The surface of this Paenibacillus acyltransferase poses a mixed chemical problem. Greasy side chains lie among acidic and polar ones, so a binder has to cover the hydrophobic patches without leaving charges badly matched. The binder here is a nanobody, a single antibody domain that makes contact through its three variable loops (CDR1 to CDR3) and parts of its framework. All structures and binding effects described below came from a structural model; they are likely, but none has been verified by experiment. Residues are numbered sequentially along each chain.

Target sequence, acyltransferase (possibly one domain of it): MSGKITLGSYIHVAAYSALYGGDQGIFIEDFANISSRVSIYSISDDYSGETMTNPMVPEKYKHVTSEPIRIEKHSLIGSGSIVMPGVTIREGSSFGAFSFIKNDSNEWSINAGIPSKELKKRSMQALVLEQKWLEERGGLE

Starting nanobody sequence: QVQLQESGGGLVQAGGSLRLSCAASGSFSRILSMGWYRQAPGKQREFVAISRSDLSYYAGSVKGRFTISRDNAKNTVYLQMNSLEPEDTAVYYCNVLDEYNAYWGQGTQVTVSA

The two are predicted to dock like this:
């Protein structure tokens, strides 16, 4: 993990995942689940050839994209997936393994592919189960 | 402070229809969802339907028969209940979630006679 990273509650980040927050940050909300070998880039070099790249070059010769990434509540990112700068992974959206995620997702959607695309709507039952679980915890107190 | 006013309950014959309303007033932060739960005598409160953003989600037992809708300008959620069955007899509770809290209505009785 490097740069600005903000985490909510009940978040899982599995082994070999890399989070590059930069100065704009990666923001992960409650119950998000990041599987293994996921790479999340809030910062990226210029691949166009219009400017220079790499950390050994002075900033005045580079145009590094730095945009915040938001991973909203109950989202699920499958193993080996890549998230690009400026993406909002909307609430409840899930991504199959090895997804290339360069655009915002729709809420409560099932997504996959290179680049990722919505396949169908995802059940919102997780919200109902969360409320039940939180009530049971309050009842035990 | 927040007030939830439910209406539309009553007695109906099986196969009939009812429309429940719940108007939310007071000082809410941003409303995230509005929905309906129900509780039959001697049973646990169970989920019926939720409206969140522009999506709707239903319990399996009511899907296809019940329709949730809401009027964001009036902070009001509706439940259209069609093809009612005796098993739908319960107290129906409005549920509102804002950014910080969950709010519950007083409940409205729905009774479905055979």
């Amino acid at each position: 993990m490097s740069g600005k990273i903000t985490l909510g509650s009940y978040i899982h980040v599995a082994a070999y995942s890399a989070l590059y927050g930069g100065d704009q940050g990666i923001f992960i909300e409650d119950f998000a689940n990041i599987s293994s070998r996921v790479s999340i880039y809030s910062i990226s070099d210029d691949y166009s050839g219009e400017t220079m790249t790499n950390p050994m070059v002075p900033e005045k010769y580079k145009h590094v994209t730095s945009e915040p990434i938001r991973i909203e509540k109950h989202s699920l990112i499958g193993s080996g997936s890549i998230v690009m700068p400026g993406v909002t992974i909307r609430e409840g959206s899930s991504f199959g393994a090895f997804s290339f995620i360069k655009n915002d997702s729709n809420e409560w959607s099932i997504n996959a592919g290179i680049p990722s695309k919505e396949l169908k709507k995802r059940s919102m039952q997780a919200l109902v189960l969360e409320q039940k679980w939180l009530e049971e915890r309050g009842g035990l107190e | 402070q927040v007030q939830l006013q439910e209406s539309g309950g009553g007695l109906v014959q099986a196969g009939g229809s009812l429309r429940l309303s719940c108007a939310a007033s007071g000082s809410f932060s941003r409303i995230l969802s509005m929905g309906w739960y129900r509780q039959a005598p001697g049973k646990q409160r169970e989920f019926v339907a939720i409206s969140r953003s522009d999506l709707s989600y239903y319990a399996g037992s009511v899907k296809g028969r019940f329709t949730i809708s809401r009027d964001n300008a009036k902070n009001t959620v509706y439940l259209q209940m069609n093809s009612l069955e005796p098993e739908d007899t319960a107290v129906y509770y409005c549920n509102v979630l804002d950014e910080y809290n969950a709010y519950w209505g007083q409940g409205t009785q729905v009774t479905v006679s055979a």

On the target, Met124 and Trp108 sat in loops, beside a helical stretch carrying Leu127, Val128 and Gln131. Glu91 and Glu107 supplied negative charge nearby, and Glu135 lay further along the helical region. In the starting design, the binder's framework residues Tyr37, Arg45 and Phe47 met Gln131, Glu135 and Val128 respectively. The rest of the modelled interface came from CDR2: Arg52 formed a salt bridge with Glu91, Ser53 hydrogen-bonded to Glu107, Leu55 covered Met124 and Trp108, and Tyr57 reached Ser123, Met124, Gln125 and Val128. The binder's Asp54 lay close to Glu107, a pairing of like charges.

## Step 1: L32E

Leu32, in CDR1, was replaced by glutamate. The leucine had no steady contact with the target. As a variant of the best design so far, here the starting design, L32E was predicted to be a stronger binder of the target, and it was carried forward. Glu32 made no steady target contact either, so the interface contacts do not explain the gain.

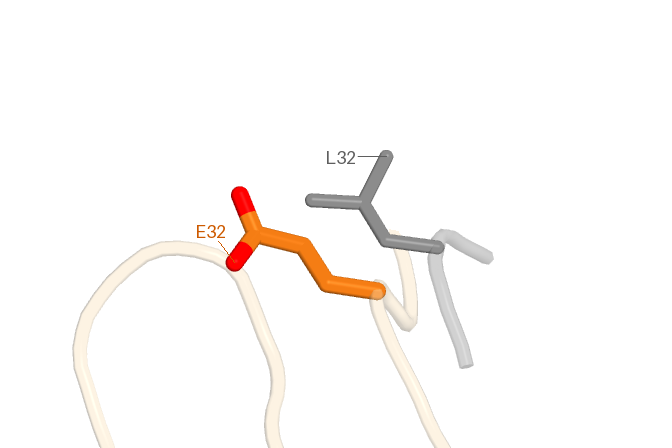
Close-up of L32E, with the old side chain in gray and the new one in orange; no target residue (these are drawn in blue) is close enough to appear. Each close-up shows one of several predicted models, with close polar atoms joined by dashes; the text goes by what most predictions agree on, which may be fewer bonds.

## Step 2: Y57W

Tyr57, in CDR2, was replaced by tryptophan. The tyrosine hydrogen-bonded to the target's Ser123 and Gln125 and lay against Met124, Gln125 and Val128. For the Y57W variant, predicted affinity for the target relative to the best design so far fell, and Tyr57 was kept. The model gave no reliable placement for the variant, so its contacts cannot be read. The larger tryptophan may have fitted poorly where tyrosine had sat, but this is only an inference.

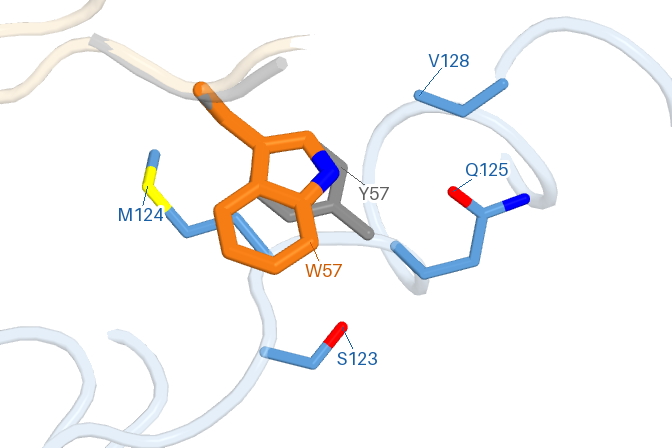
Close-up of Y57W, with target residues Ser123, Met124, Gln125 and Val128.

## Step 3: S53H

Ser53, in CDR2, was replaced by histidine. In the best design so far, the serine only grazed the target's Glu107. For the binder in complex with the target, S53H was computed to be a strongly affinity-enhancing change, and it was carried forward. His53 hydrogen-bonded to Glu107 and rested against it. The likely reason is that histidine offers more surface than serine while remaining polar, which suits an acidic neighbor.

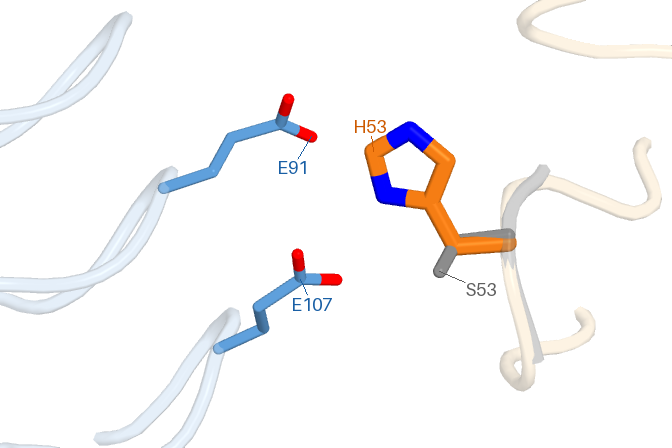
Close-up of S53H, with target residues Glu91 and Glu107.

## Step 4: E99R

Glu99, in CDR3, was replaced by arginine, which reversed the charge. The glutamate had no steady contact with the target. In this binder, E99R was predicted to leave binding about the same, and the best design so far was retained. Arg99 found no steady partner on the target, which is consistent with the small effect.

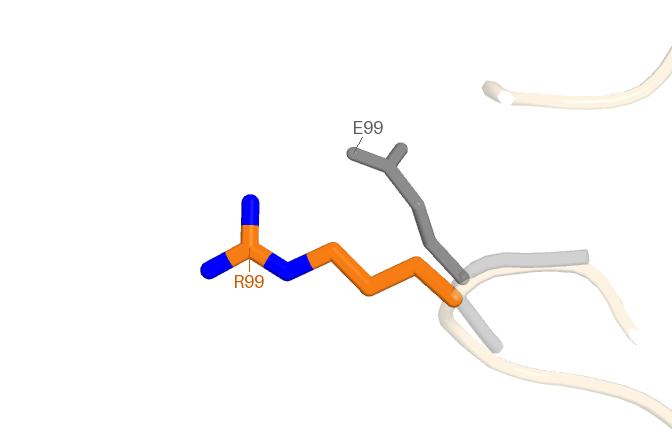
Close-up of E99R; no target residue is close enough to be drawn.

## Step 5: R52I

Arg52, in CDR2, was replaced by isoleucine. The arginine formed a salt bridge with the target's Glu91 and lay along Glu91, Met124 and Leu127, although the target's Lys73, of like charge, was also near. When R52I was modelled, the complex with the target was predicted to be greatly destabilized, and Arg52 was kept. No dependable pose emerged for the variant. Isoleucine carries no charge and cannot form the salt bridge with Glu91, which probably accounts for much of the loss.

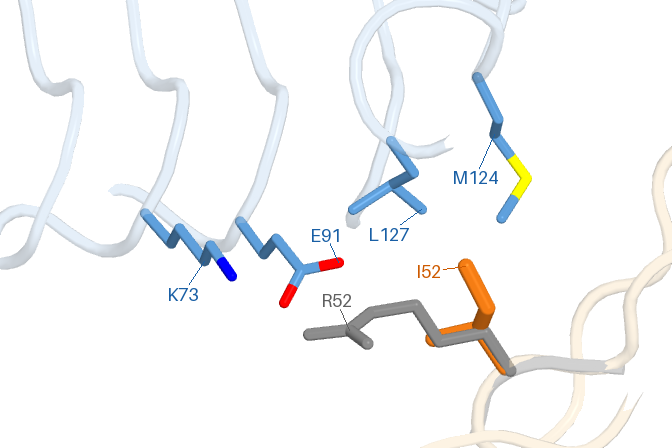
Close-up of R52I, with the variant laid onto the earlier design's pose and target residues Lys73, Glu91, Met124 and Leu127.

## Step 6: F28L

Phe28, in CDR1, was replaced by leucine. The phenylalanine had no steady target contact. In our computational screen, F28L was predicted to leave binding about unchanged, and the best design so far was retained. Leu28 also stayed clear of the target, so this exchange of one hydrophobic side chain for another probably mattered little to the interface.

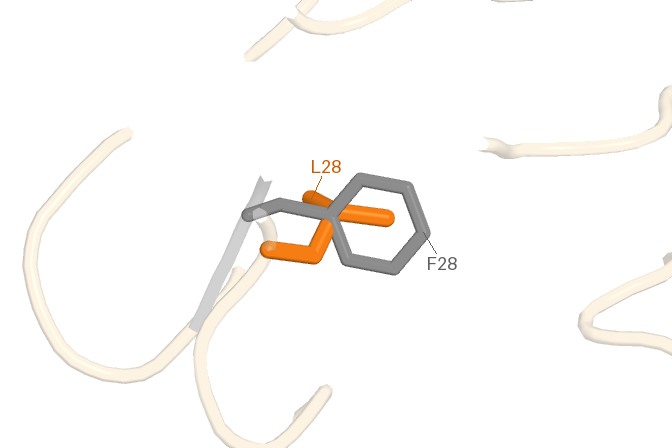
Close-up of F28L; no target residue is close enough to be drawn.

## Step 7: E99R/A102L

Two CDR3 residues were replaced together: Glu99 by arginine and Ala102 by leucine. Glu99 had no steady target contact, and Ala102 just reached the target's Gln131. As a variant of the best design so far, E99R/A102L was predicted to be a stronger binder of the target, and both replacements were carried forward.

In the new model, Arg99 formed a salt bridge with the target's Asp30, and Leu102 lay against Gln131. Elsewhere in CDR3, Tyr100 gained hydrogen bonds to Ser9 and Asp30, while Leu97 moved its contact from Gln131 to Leu134. Tyr57 lost its hydrogen bond to Ser123. Because E99R alone had been about neutral, the gain appears to depend on A102L, either by itself or in combination; A102L was not modelled alone.

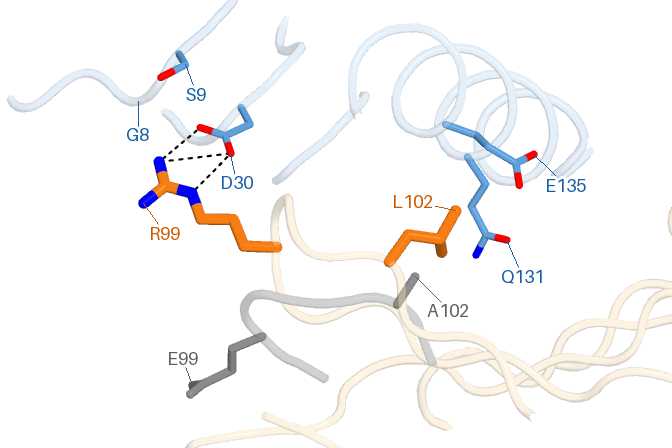
Close-up of E99R/A102L, with target residues Gly8, Ser9, Asp30, Gln131 and Glu135.

## Step 8: L55E

Leu55, in CDR2, was replaced by glutamate. The leucine lay against the target's Glu107, Trp108 and Met124. For the L55E variant, predicted affinity for the target relative to the best design so far fell steeply, and Leu55 was kept. The variant had no trustworthy pose. A likely reason is that glutamate gave up hydrophobic cover over Trp108 and Met124 and placed a negative charge near Glu107.

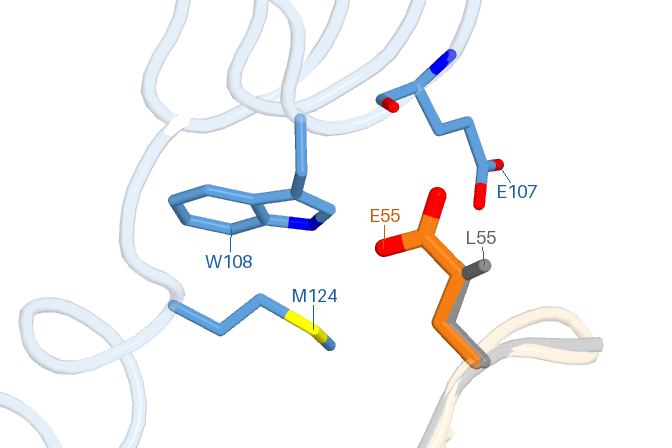
Close-up of L55E, with the variant laid onto the earlier design's pose and target residues Glu107, Trp108 and Met124.

## Step 9: I50V/R99T

Ile50, in CDR2, was replaced by valine, and Arg99, in CDR3, by threonine. Ile50 was only marginally in reach of the target's Leu127 and Gln131, whereas Arg99 held the salt bridge with Asp30. For the binder in complex with the target, I50V/R99T was predicted to be an affinity-reducing change, and neither replacement was kept.

Neither new side chain made a steady target contact. Tyr100 also lost its hydrogen bonds to Ser9 and Asp30, and Leu97 its contact with Leu134, while Tyr37 gained one with Gln131. Loss of the charge pairing with Asp30 may have contributed, but the two replacements were not separated.

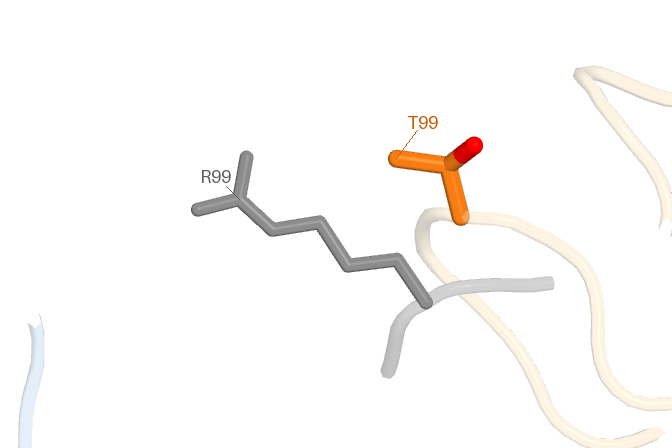
Close-up of R99T, with the earlier binder laid onto the new pose; no target residue is close enough to be drawn.

## Step 10: Y57L/N95Q

Tyr57, in CDR2, was replaced by leucine, and Asn95, in CDR3, by glutamine. Tyr57 lay against the target's Met124, Gln125 and Val128 and hydrogen-bonded to Gln125; Asn95 hydrogen-bonded to Gln131. In this binder, Y57L/N95Q was predicted to reduce binding greatly, and the best design so far was retained.

Leu57 kept only the contact with Met124, while Gln95 preserved the hydrogen bond to Gln131. Leu102 gained contact with Leu134, and Trp104 lost a hydrogen bond to Glu135. The smaller, nonpolar leucine could not replace tyrosine's hydrogen bond, a probable part of the loss, though the pair was not tested separately.

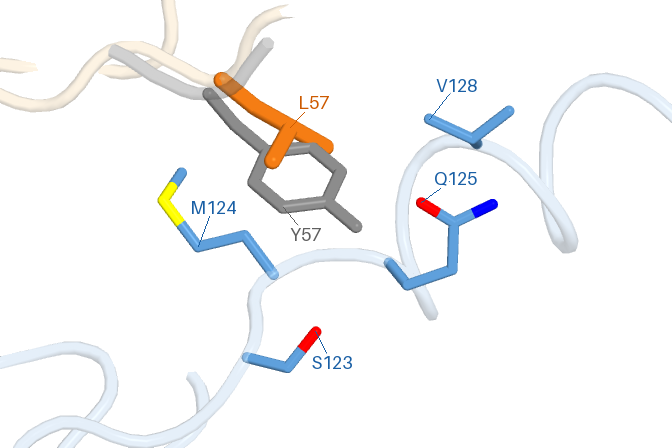
Close-up of Y57L, with target residues Ser123, Met124, Gln125 and Val128.

## Step 11: Y100L

Tyr100, in CDR3, was replaced by leucine. The tyrosine hydrogen-bonded to the target's Ser9 and Asp30 and lay against Tyr10, Asp30 and Leu134. When Y100L was modelled, the complex with the target was predicted to be about as stable as before, and the best design so far was retained. Leu100 gave up both hydrogen bonds but kept contact with Leu134 and added Phe31. Hydrophobic contact may have offset the lost polar ones.

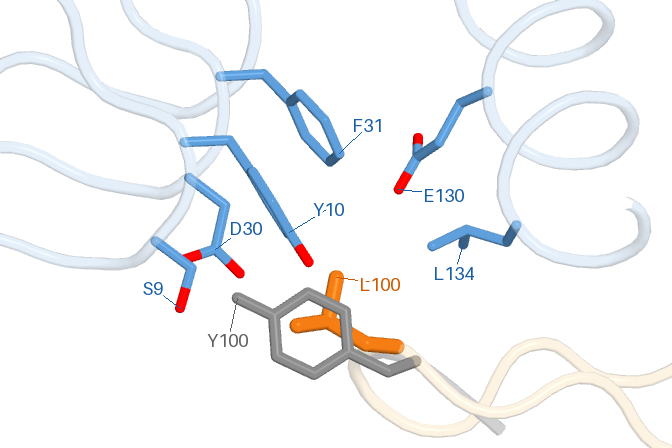
Close-up of Y100L, with target residues Ser9, Tyr10, Asp30, Phe31, Glu130 and Leu134.

## Step 12: R52Y

Arg52, in CDR2, was replaced by tyrosine. The arginine held its salt bridge with the target's Glu91 and lay against Glu91 and Leu127, with Lys73 nearby. In our computational screen, R52Y was predicted to weaken binding severely, and Arg52 was kept.

Tyr52 hydrogen-bonded to Glu91 and touched Glu91, Trp108, Met124 and Leu127. Meanwhile His53 turned from Glu107 to hydrogen-bond with Glu91. The new contacts were plentiful, but tyrosine is normally uncharged, so the likeliest deficit is the missing positive charge opposite Glu91.

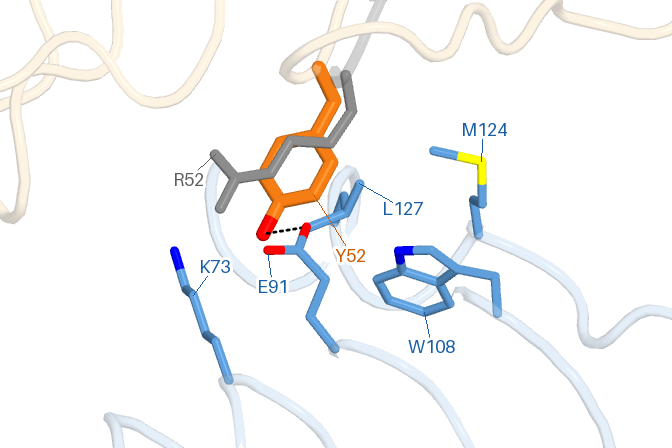
Close-up of R52Y, with target residues Lys73, Glu91, Trp108, Met124 and Leu127.

## Step 13: R52P/Y57D

Two CDR2 residues were replaced together: Arg52 by proline and Tyr57 by aspartate. Arg52 held the salt bridge with the target's Glu91, and Tyr57 covered Met124, Gln125 and Val128 while hydrogen-bonding to Gln125. As a variant of the best design so far, R52P/Y57D was predicted to be a far weaker binder of the target, and neither replacement was kept.

Pro52 touched Met124 and Leu127 only. Asp57 touched Met124 and hydrogen-bonded to its backbone. His53 lost its close contact with Glu107 and Tyr100 its contact with Leu134, while Glu32 gained Lys73 and Ile50 gained Leu127. Loss of the charge pairing with Glu91 probably contributed, but the share of each replacement is unknown.

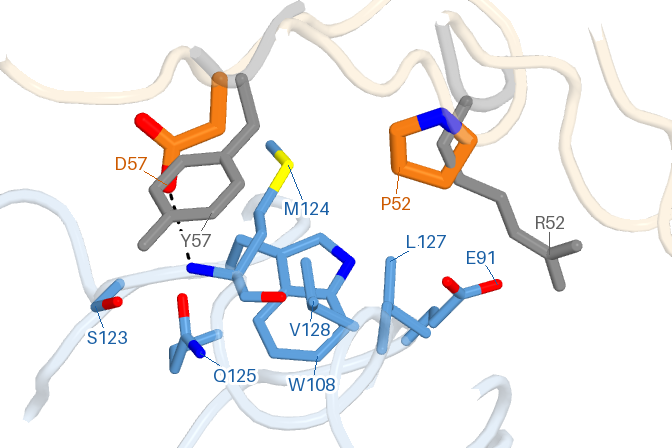
Close-up of R52P/Y57D, with target residues Glu91, Trp108, Ser123, Met124, Gln125, Leu127 and Val128.

## Step 14: S33A/R52K

Ser33, in CDR1, was replaced by alanine, and Arg52, in CDR2, by lysine. Ser33 was at the edge of contact with the target's Gln131; Arg52 formed the salt bridge with Glu91 and lay against Glu91 and Leu127. For the S33A/R52K variant, predicted affinity for the target relative to the best design so far stayed about level, and the earlier design was retained. Lys52 reproduced the arginine's contacts, including the salt bridge, and Ala33 remained at the edge of Gln131. Retaining the positive charge at position 52 is the likely reason so little changed.

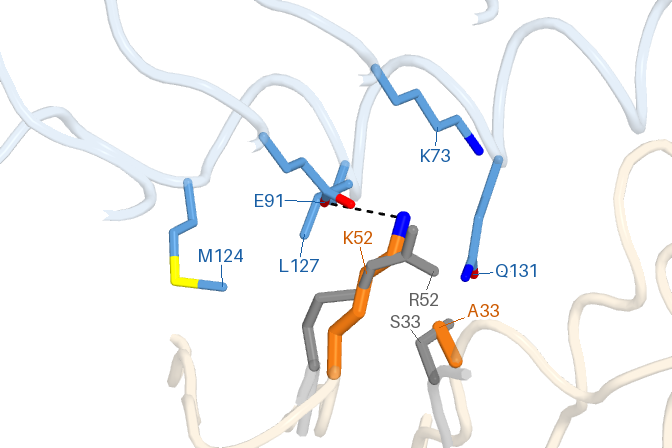
Close-up of S33A/R52K, with target residues Lys73, Glu91, Met124, Leu127 and Gln131.

## Step 15: Y57T/Y100V

Tyr57, in CDR2, was replaced by threonine, and Tyr100, in CDR3, by valine. Tyr57 covered the target's Met124, Gln125 and Val128 and hydrogen-bonded to Gln125. Tyr100 hydrogen-bonded to Ser9 and Asp30 and lay against Tyr10, Asp30 and Leu134. For the binder in complex with the target, Y57T/Y100V was predicted to be an affinity-reducing change, and neither replacement was kept.

Thr57 kept only Met124, and Val100 had little more than a marginal contact with Leu134. Leu97 also lost Leu134, while Ile50 gained Leu127 and Val128. Both new side chains are smaller than tyrosine, and the reduced cover probably contributed; the effects were not separated.

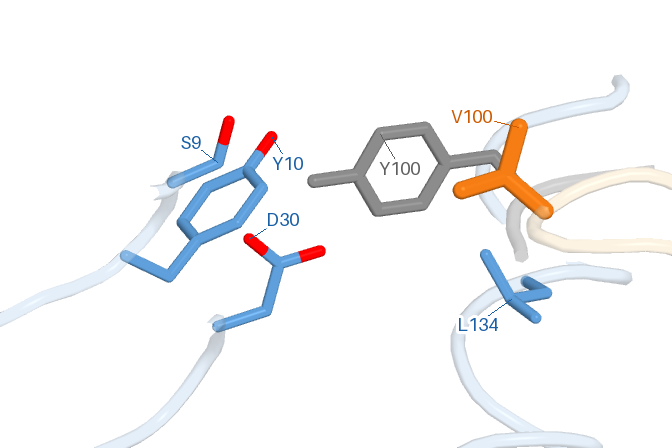
Close-up of Y100V, with target residues Ser9, Tyr10, Asp30 and Leu134.

## Step 16: R52L

Arg52, in CDR2, was replaced by leucine. The arginine held its salt bridge with the target's Glu91 and lay against Glu91 and Leu127, near Lys73. In this binder, R52L was predicted to reduce binding greatly, and Arg52 was kept. The model again gave no reliable pose. Leucine is hydrophobic but uncharged, so the loss of the pairing with Glu91 is the probable cause.

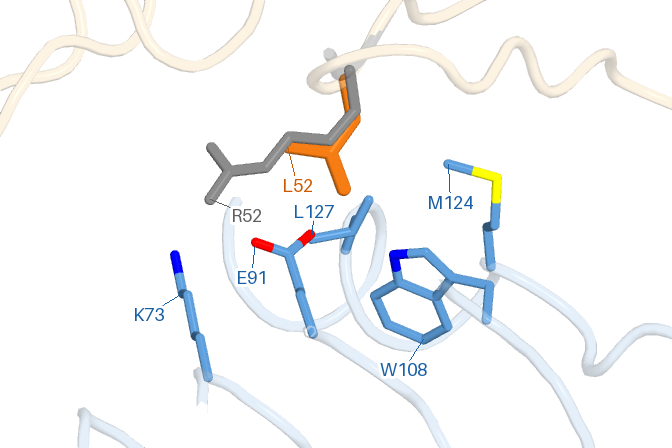
Close-up of R52L, with the variant laid onto the earlier design's pose and target residues Lys73, Glu91, Trp108, Met124 and Leu127.

## What this target wants from a binder

The overall best design was the one reached at step 7, which combined L32E, S53H, E99R and A102L. It was predicted to bind far more strongly than the starting design.

Sequence of the overall best design: QVQLQESGGGLVQAGGSLRLSCAASGSFSRIESMGWYRQAPGKQREFVAISRHDLSYYAGSVKGRFTISRDNAKNTVYLQMNSLEPEDTAVYYCNVLDRYNLYWGQGTQVTVSA

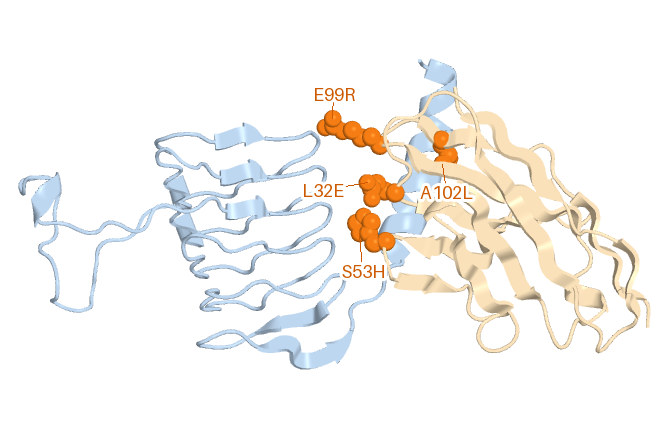
The whole complex of the overall best design, with the target in pale blue, the binder in pale orange, and the side chains that differ from the starting design as orange spheres.

The predictions favor a positively charged side chain at position 52, facing the target's Glu91. Arginine served there, and lysine appeared equivalent when paired with S33A. Isoleucine, leucine and tyrosine were each predicted to be much worse, so neither hydrophobic cover nor a hydrogen bond seemed to replace the charge.

At position 53 the predictions favor histidine over serine, beside Glu107. Position 55 calls for a hydrophobic side chain against Trp108 and Met124; leucine suited it, and glutamate is to be avoided. Position 57 favors tyrosine, which combines broad cover of Met124, Gln125 and Val128 with a hydrogen bond. Tryptophan was predicted to be worse there, while leucine, aspartate and threonine appeared only in weakened pairs, so their individual costs remain uncertain.

In CDR3, the predictions favor arginine at 99 together with leucine at 102, near Asp30 and Gln131, although the separate value of leucine was not established. Position 100 tolerated either tyrosine or leucine. Asn95 met Gln131, but its importance was not isolated. Glutamate at 32 was favored for reasons the contacts do not reveal, and position 28 accepted phenylalanine or leucine alike. The framework residues Tyr37, Arg45, Phe47 and Trp104 also contributed modelled contacts, but none was varied, so their importance is untested even in the model.